# Reshaping a nanobody against a molybdopterin synthase sulfur carrier subunit

The starting design was a 122-residue nanobody that sat across the strands and adjoining loops of its target, the molybdopterin synthase sulfur carrier subunit from Thermoproteota. All structures and changes in binding described here were computed, not measured.

Target sequence: MPRVLVRFFALYQEAAGAREVELEIPEDYTILELARMLEEKFPKLRGQLVEGDRISEEARVLVNGRNIEWLDKEKTRLRDGDIVAFFPPVAGG

Starting nanobody sequence: QVQLVESGGGSVQPGGSLRLSCVVSGYTFGDLYVGWFRQVPGKGLEWVSGIIVIEDAAYYADSVKGRFTISQDNAKNTVYLQMNSLKPEDTAMYYCAAESLVRYSGGELDYWGKGTQVTVSS

This is the structural model for those sequences.
Amino acid sequence: MPRVLVRFFALYQEAAGAREVELEIPEDYTILELARMLEEKFPKLRGQLVEGDRISEEARVLVNGRNIEWLDKEKTRLRDGDIVAFFPPVAGG
Amino acid sequence: QVQLVESGGGSVQPGGSLRLSCVVSGYTFGDLYVGWFRQVPGKGLEWVSGIIVIEDAAYYADSVKGRFTISQDNAKNTVYLQMNSLKPEDTAMYYCAAESLVRYSGGELDYWGKGTQVTVSS
Repeated sequence: MPRVLVRFFALYQEAAGAREVELEIPEDYTILELARMLEEKFPKLRGQLVEGDRISEEARVLVNGRNIEWLDKEKTRLRDGDIVAFFPPVAGG
Repeated sequence: QVQLVESGGGSVQPGGSLRLSCVVSGYTFGDLYVGWFRQVPGKGLEWVSGIIVIEDAAYYADSVKGRFTISQDNAKNTVYLQMNSLKPEDTAMYYCAAESLVRYSGGELDYWGKGTQVTVSS
């Protein structure tokens, strides 16, 4: 199974109680499916990463240093060795 | 080898200003998230601010919003933390740290500086 490294920043780090978690995921998992799994795994993240069938507009999500807005957005597929970073809303910027 | 060198700490009166610098070498600067953390003796490490270098996107803890500004100079591989309106509760050892957003090597890519002391007292 593919293995990804998830990193949490700022308020997401506080909510998760960890800076990072390494996860095995199903093959061809999307970023949206990963976000849902994270909300189930970390109760304090519930409602913060996902809004319906979308990643929260307030979140910034990077896969291997690239914002998913420049990839396939919610449908961005994850691969073994991917690094996925979740950043909360930018305050004042 | 990746190295982070902080500078710019010192003593200042309440209401004063300091600018910290974090010079990064040994890694592609644009692939990094660079953060500032602080620690008061006997307390845990507190995240202060961070920047996604490629996105030029800045983040701040609530305790420093409006007073601190993180910025970068890509040509010098340097991240700055401008600290204005300093308060006694900002007194701490300040560390910069970098994380690769593109590399997964099976281990942690967290790199830390040795820290620079900031003291705010009247």

With each chain numbered sequentially, the binder's Tyr33 in CDR1 lay against target Phe9 and Phe87, and framework Trp47 met target Ala10. In CDR2, Ile52 and Tyr59 also touched target Phe87, while Glu55, Ala57 and Tyr59 gathered around target Arg60. In CDR3, Leu101 rested on target Phe9 and made a backbone hydrogen bond with target Gly65, and Tyr104 reached target Leu5, Glu22 and Ile83. Binder Glu99 formed salt bridges with target Arg7 and Arg19, sharing the latter with binder Asp110.

## Trial 1: A58P and L101D

Upon A58P and L101D, the complex was predicted to form less readily. Binder Ala58 had only grazed target Val90, whereas Leu101 had covered target Phe9. The variant could not be placed reliably. A carboxylate beside an aromatic ring is a plausible cause, but proline could also have strained CDR2. The starting design remained the incumbent.

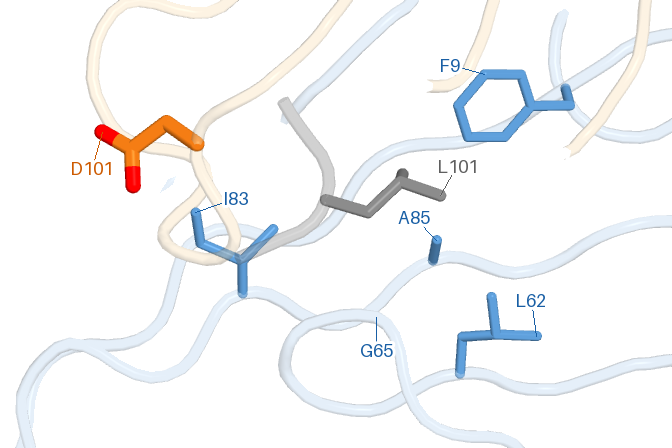
L101D laid onto the earlier pose near target Phe9, Leu62 and Gly65, with the old side chain gray, the new one orange and target residues blue. In every panel, a dashed line is a polar contact in that particular model; a bond that most other predictions lack is treated as absent in the text.

## Trial 2: I52L

I52L greatly improved predicted binding and gave a new incumbent. Isoleucine at this CDR2 position had touched target Phe87; leucine kept that contact and added target Leu62. Moving the branch one carbon outward probably fitted this hydrophobic patch better. CDR3 contacts shifted too, so the gain may not have been entirely local: binder Arg103 engaged target Gly81 and Ile83, while binder Tyr104 let go of target Leu5, Glu22 and Ile83.

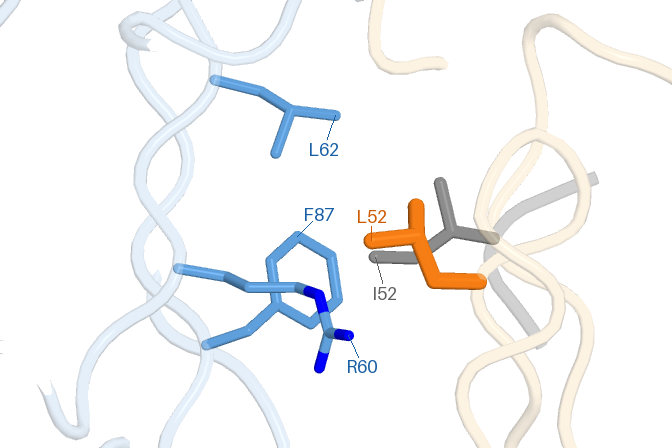
I52L beside target Arg60, Leu62 and Phe87.

## Trial 3: Y33A and L109I

Given Y33A and L109I, the binder was expected to bind far worse, and neither was kept. Tyr33 had spanned target Phe9 and Phe87, while Leu109 in CDR3 had touched target Ile83 and hydrogen-bonded through its backbone to target Arg7. No dependable arrangement emerged for the variant. Losing the aromatic ring could have left a gap, though the pairing prevented assigning the loss to either substitution.

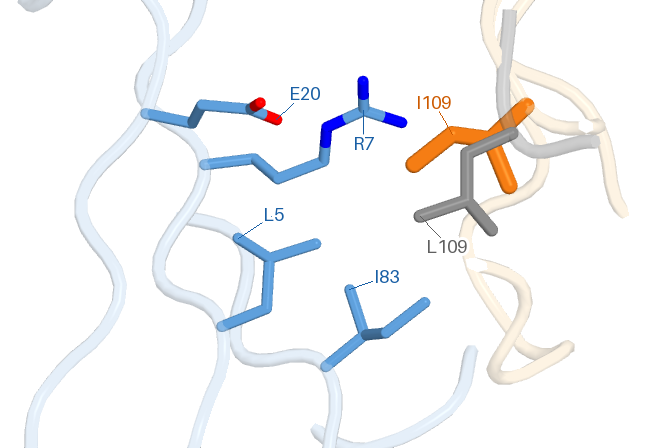
L109I laid onto the earlier pose, with target Leu5, Arg7, Glu20 and Ile83.

## Trial 4: L52R

Against the incumbent, the computed outcome for L52R was a large loss. Binder Leu52 had nestled against target Leu62 and Phe87, and with arginine the binding geometry became uncertain. A charged group presumably paid heavily for shedding water there, especially with target Arg60 nearby. Leucine stayed.

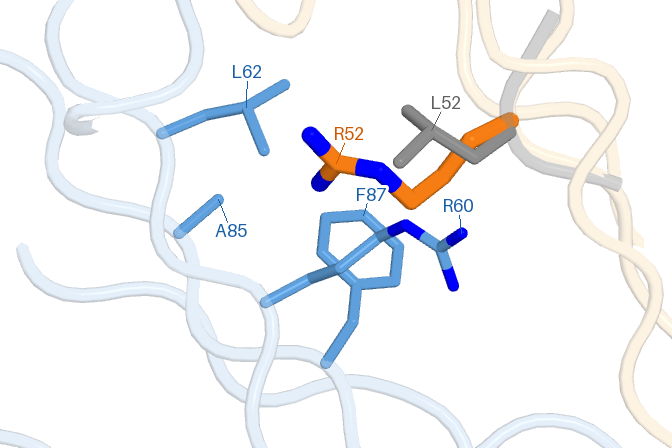
L52R laid onto the earlier pose among target Arg60, Leu62, Ala85 and Phe87.

## Trial 5: I54V and L101D

Following I54V and L101D, the modelled complex was far less stable, and the pair was discarded. Ile54 in CDR2 had only brushed target Leu62 and Gly65, whereas the incumbent's Leu101 contacted both target Phe9 and Phe87. The new contacts could not be read with confidence. Aspartate had now appeared in two losing pairs, suggesting that charge suited this site poorly, although it had not been tested alone.

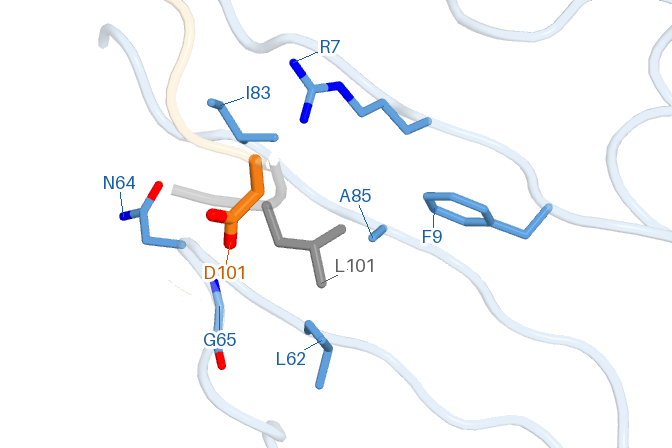
L101D with target residues including Arg7, Phe9, Leu62 and Gly65.

## Trial 6: R103L

With R103L, predicted binding weakened. Arg103 in CDR3 had lain against target Gly81 and Ile83 and hydrogen-bonded to the Gly81 backbone. Leucine, whose side chain cannot donate such a bond, kept only a glancing contact with Ile83. The backbone bond from binder Leu109 to target Arg7 also disappeared, so arginine may have helped to seat the loop. It was retained.

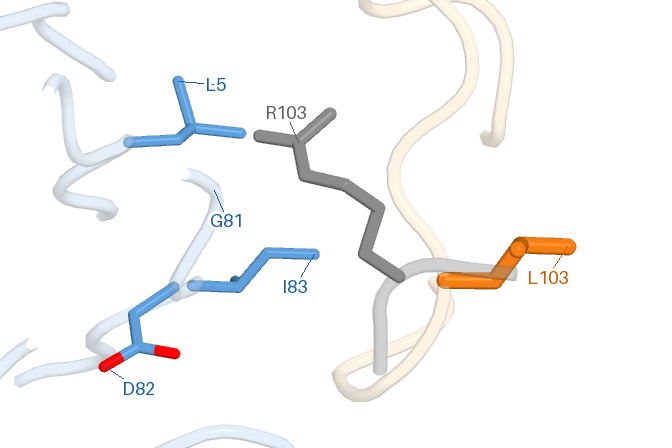
R103L beside target Leu5, Gly81, Asp82 and Ile83.

## Trial 7: S100Q

Upon S100Q, the complex was predicted to form far less readily, and serine stayed. Ser100 in CDR3 had bonded to target Arg7 through its backbone, which glutamine could in principle also do. With no trustworthy placement for the variant, the contacts did not explain the loss. The loop may simply have needed a small residue here.

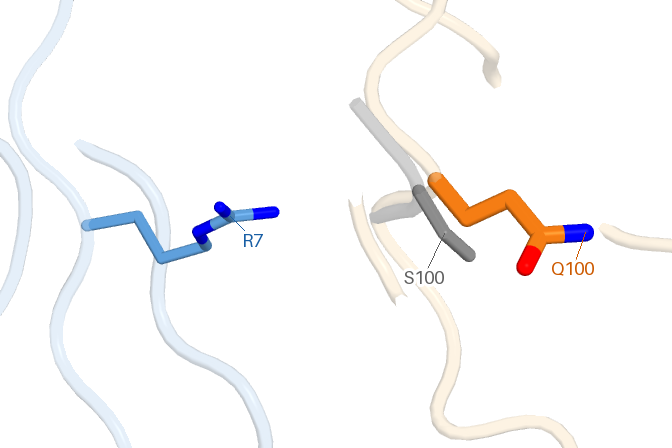
S100Q next to target Arg7.

## Trial 8: L101G

L101G sharply weakened computed binding and was dropped. Glycine removed the binder side chain that had joined target Phe9 and Phe87, and the nanobody no longer had a well-defined position. Added flexibility may also have loosened the backbone bond to target Gly65. Unlike the paired substitutions, this one isolated the importance of Leu101.

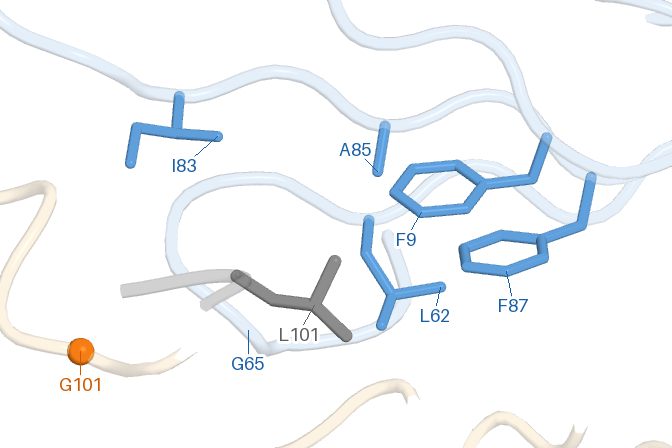
L101G laid onto the earlier pose near target Phe9, Leu62, Gly65 and Phe87.

## Trial 9: L52V

Given L52V, the binder was expected to bind far worse, so Leu52 remained. The variant's contacts were uncertain, but valine is shorter than leucine and probably could not span target Leu62 and Phe87. It also branches at the beta carbon, like the original isoleucine. Hydrophobicity alone was apparently insufficient.

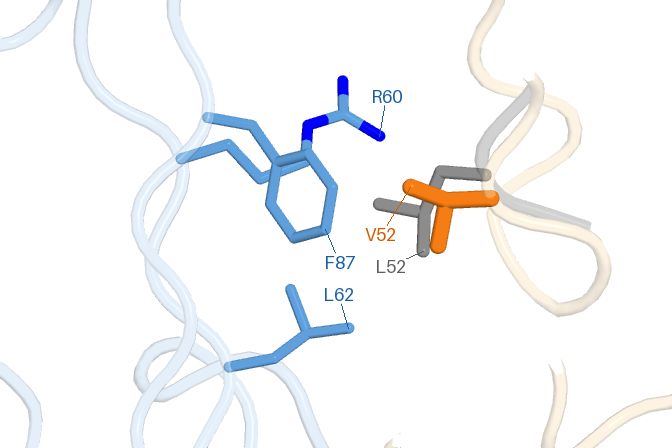
L52V with target Arg60, Leu62 and Phe87.

## Trial 10: L52Q

Relative to the incumbent, L52Q was a large predicted loss and was not carried forward. Glutamine had enough length to replace binder Leu52, but offered a polar amide where target Leu62 and Phe87 had met hydrocarbon. No convincing binding mode resulted, suggesting that reach alone was also insufficient.

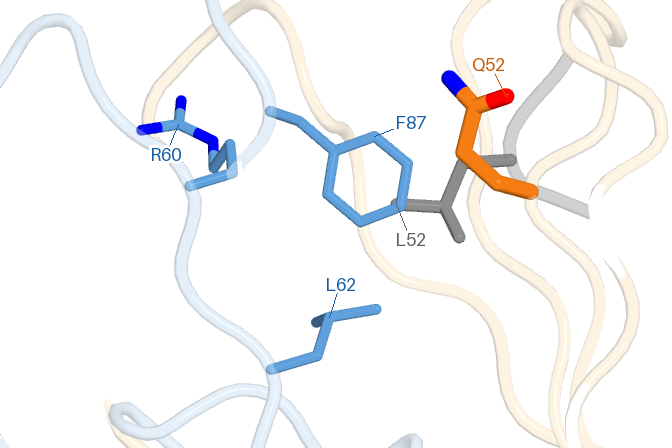
L52Q near target Arg60, Leu62 and Phe87.

## Trial 11: L52E

Following L52E, the modelled complex was far less stable, with its geometry unresolved. Glutamate might have paired with nearby target Arg60, but any such attraction seemed unable to repay the loss of leucine's nonpolar contacts with target Leu62 and Phe87. The incumbent stood.

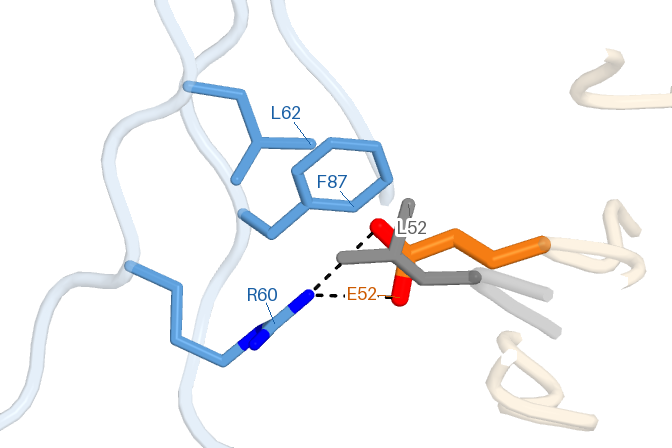
L52E alongside target Arg60, Leu62 and Phe87.

## Trial 12: D110W

With D110W, predicted binding weakened. In the incumbent's CDR3, Asp110 had formed salt bridges with target Arg7 and Arg19; tryptophan merely leaned on Arg19. Binder Glu99 gained packing against target Arg7, but binder Leu109 lost its backbone bond to that residue. The added surface apparently did not replace the charge pairing, and aspartate was kept.

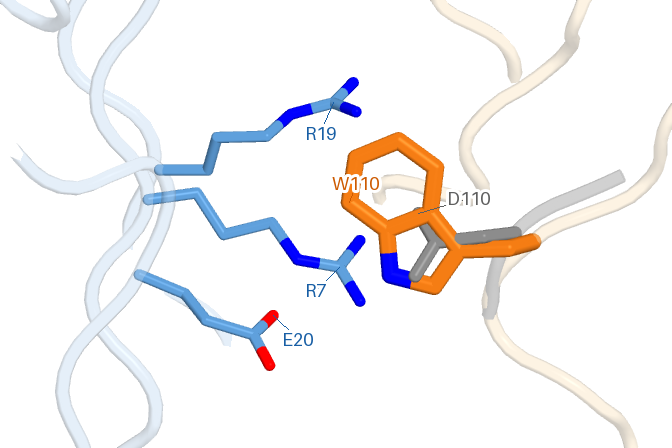
D110W beside target Arg7, Arg19 and Glu20.

## Trial 13: Y104R

Upon Y104R, the complex was predicted to form more readily, and this variant became the incumbent. Tyr104 in CDR3 had lacked a persistent target contact since I52L. Arginine lay along target Leu5 and Ile83 and formed a salt bridge with target Glu22, a plausible match for its aliphatic stem and charged tip. The gain came even though binder Glu99 moved close to the like-charged target Glu20. Binder Arg103 also exchanged its contacts with target Gly81 and Ile83 for a backbone bond to target Arg7.

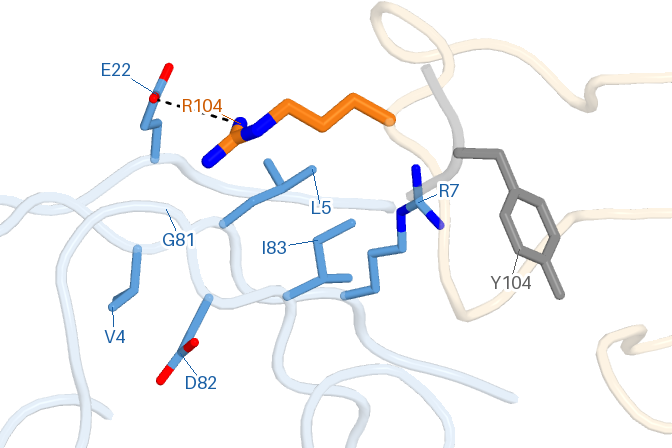
Y104R, with the old binder laid onto the new pose, near target Leu5, Arg7, Glu22 and Ile83.

## Trial 14: A57E

A57E greatly weakened predicted binding and was rejected. Ala57 in CDR2 had rested against target Arg60. Glutamate kept that contact, added a salt bridge to it and reached target Val90, but binder Glu55 lost both its packing and its salt bridge with Arg60. The two acids probably competed for one partner, although this exchange did not fully explain so large a loss.

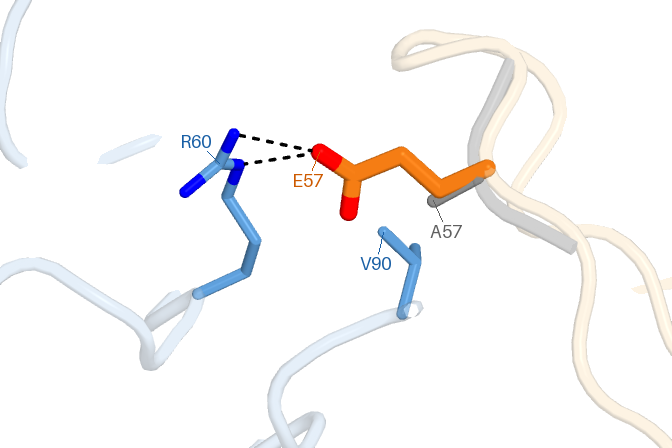
A57E with target Arg60 and Val90.

## Trial 15: L32F and E99L

Given L32F and E99L, the binder was expected to bind better, and both entered the incumbent. Position 32 in CDR1 made no lasting target contact before or after. In CDR3, Leu99 preserved glutamate's contact with target Phe9, giving up the salt bridges to target Arg7 and Arg19 but removing the like charge near target Glu20. Elsewhere, binder Arg103 regained its bond to target Gly81 and, with binder Leu109, settled against target Ile83, while binder Arg104 lost target Leu5 and Glu22.

Relief of repulsion and a nonpolar neighbor for Phe9 could explain the gain, but an indirect effect of binder Phe32 could not be excluded.

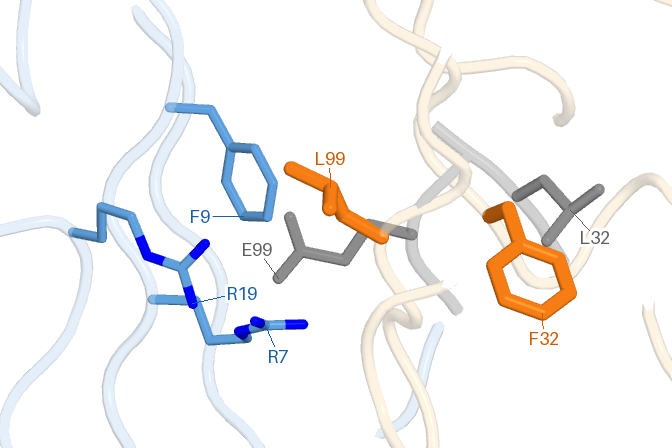
E99L and L32F, with target Arg7, Phe9 and Arg19.

## Trial 16: L101Y

Compared with the incumbent, the computed outcome for L101Y was a large loss. Tyrosine still touched target Phe9 and Phe87 and also pressed against Leu62 and Gly65, but the backbone hydrogen bond to Gly65 was gone. Binder Leu52 lost target Leu62, and binder Glu55 lost target Asn67. New contacts from binder Trp47 to target Leu11 and binder Tyr59 to target Pro89 did not compensate. The larger ring probably displaced its neighbors, and leucine stayed.

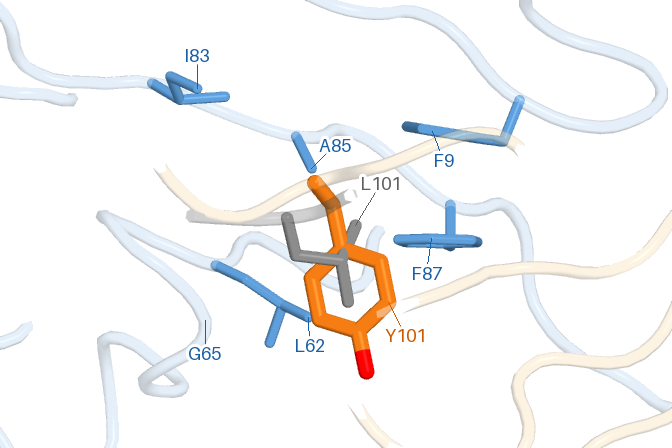
L101Y among target Phe9, Leu62, Gly65 and Phe87.

## Trial 17: D110W

With D110W, now on the updated incumbent, predicted binding weakened severely. Binder Asp110 had held a salt bridge to target Arg7, and the variant could not be positioned with confidence. The penalty exceeded that in trial 12, perhaps because binder Glu99 was no longer present to offer Arg7 another acid. Aspartate was retained.

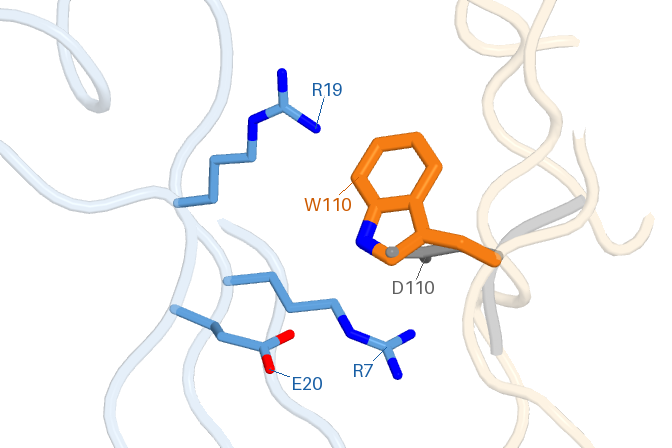
D110W near target Arg7, Arg19 and Glu20.

## The design carrying L32F, I52L, E99L and Y104R

The best design was the incumbent from trial 15, which was predicted to bind far better than the start and had a confidently modelled interface.

Final nanobody sequence: QVQLVESGGGSVQPGGSLRLSCVVSGYTFGDFYVGWFRQVPGKGLEWVSGILVIEDAAYYADSVKGRFTISQDNAKNTVYLQMNSLKPEDTAMYYCAALSLVRRSGGELDYWGKGTQVTVSS

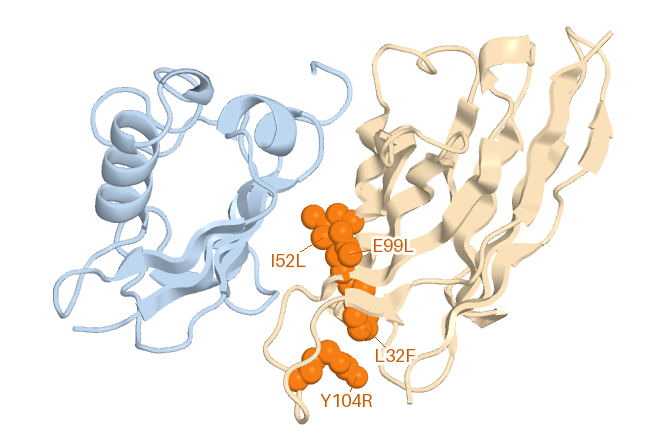
The whole final complex, with the target pale blue, the binder pale orange and side chains that differ from the start as orange spheres.

## What this target wants from a binder

The predictions favored closely fitted nonpolar cover over target Phe9, Leu62 and Phe87, supplied by binder Leu52 and Leu101 together with Tyr33, Tyr59 and Leu99. Leucine outperformed every alternative tried at 52, whether beta-branched, polar or charged. At 101, it provided hydrophobic bulk while preserving the backbone bond to target Gly65; both glycine and tyrosine fared far worse.

Around that core, the predictions favored binder Glu55 at target Arg60 with a small Ala57 beside it, an acid at binder 110 for target Arg7, and binder Arg103 within reach of the target Gly81 backbone. Serine was preferred to glutamine at binder 100, and arginine to tyrosine at 104, although the latter substitution's salt bridge did not persist. Binder Phe32 and Leu99 were supported only as a pair.

The changes to avoid, by these predictions, were putting charge or polarity into the hydrophobic core, shrinking or enlarging the leucines at 52 and 101, adding a competing acid at 57, and trading the charged side chains at 103 or 110 for hydrophobic ones.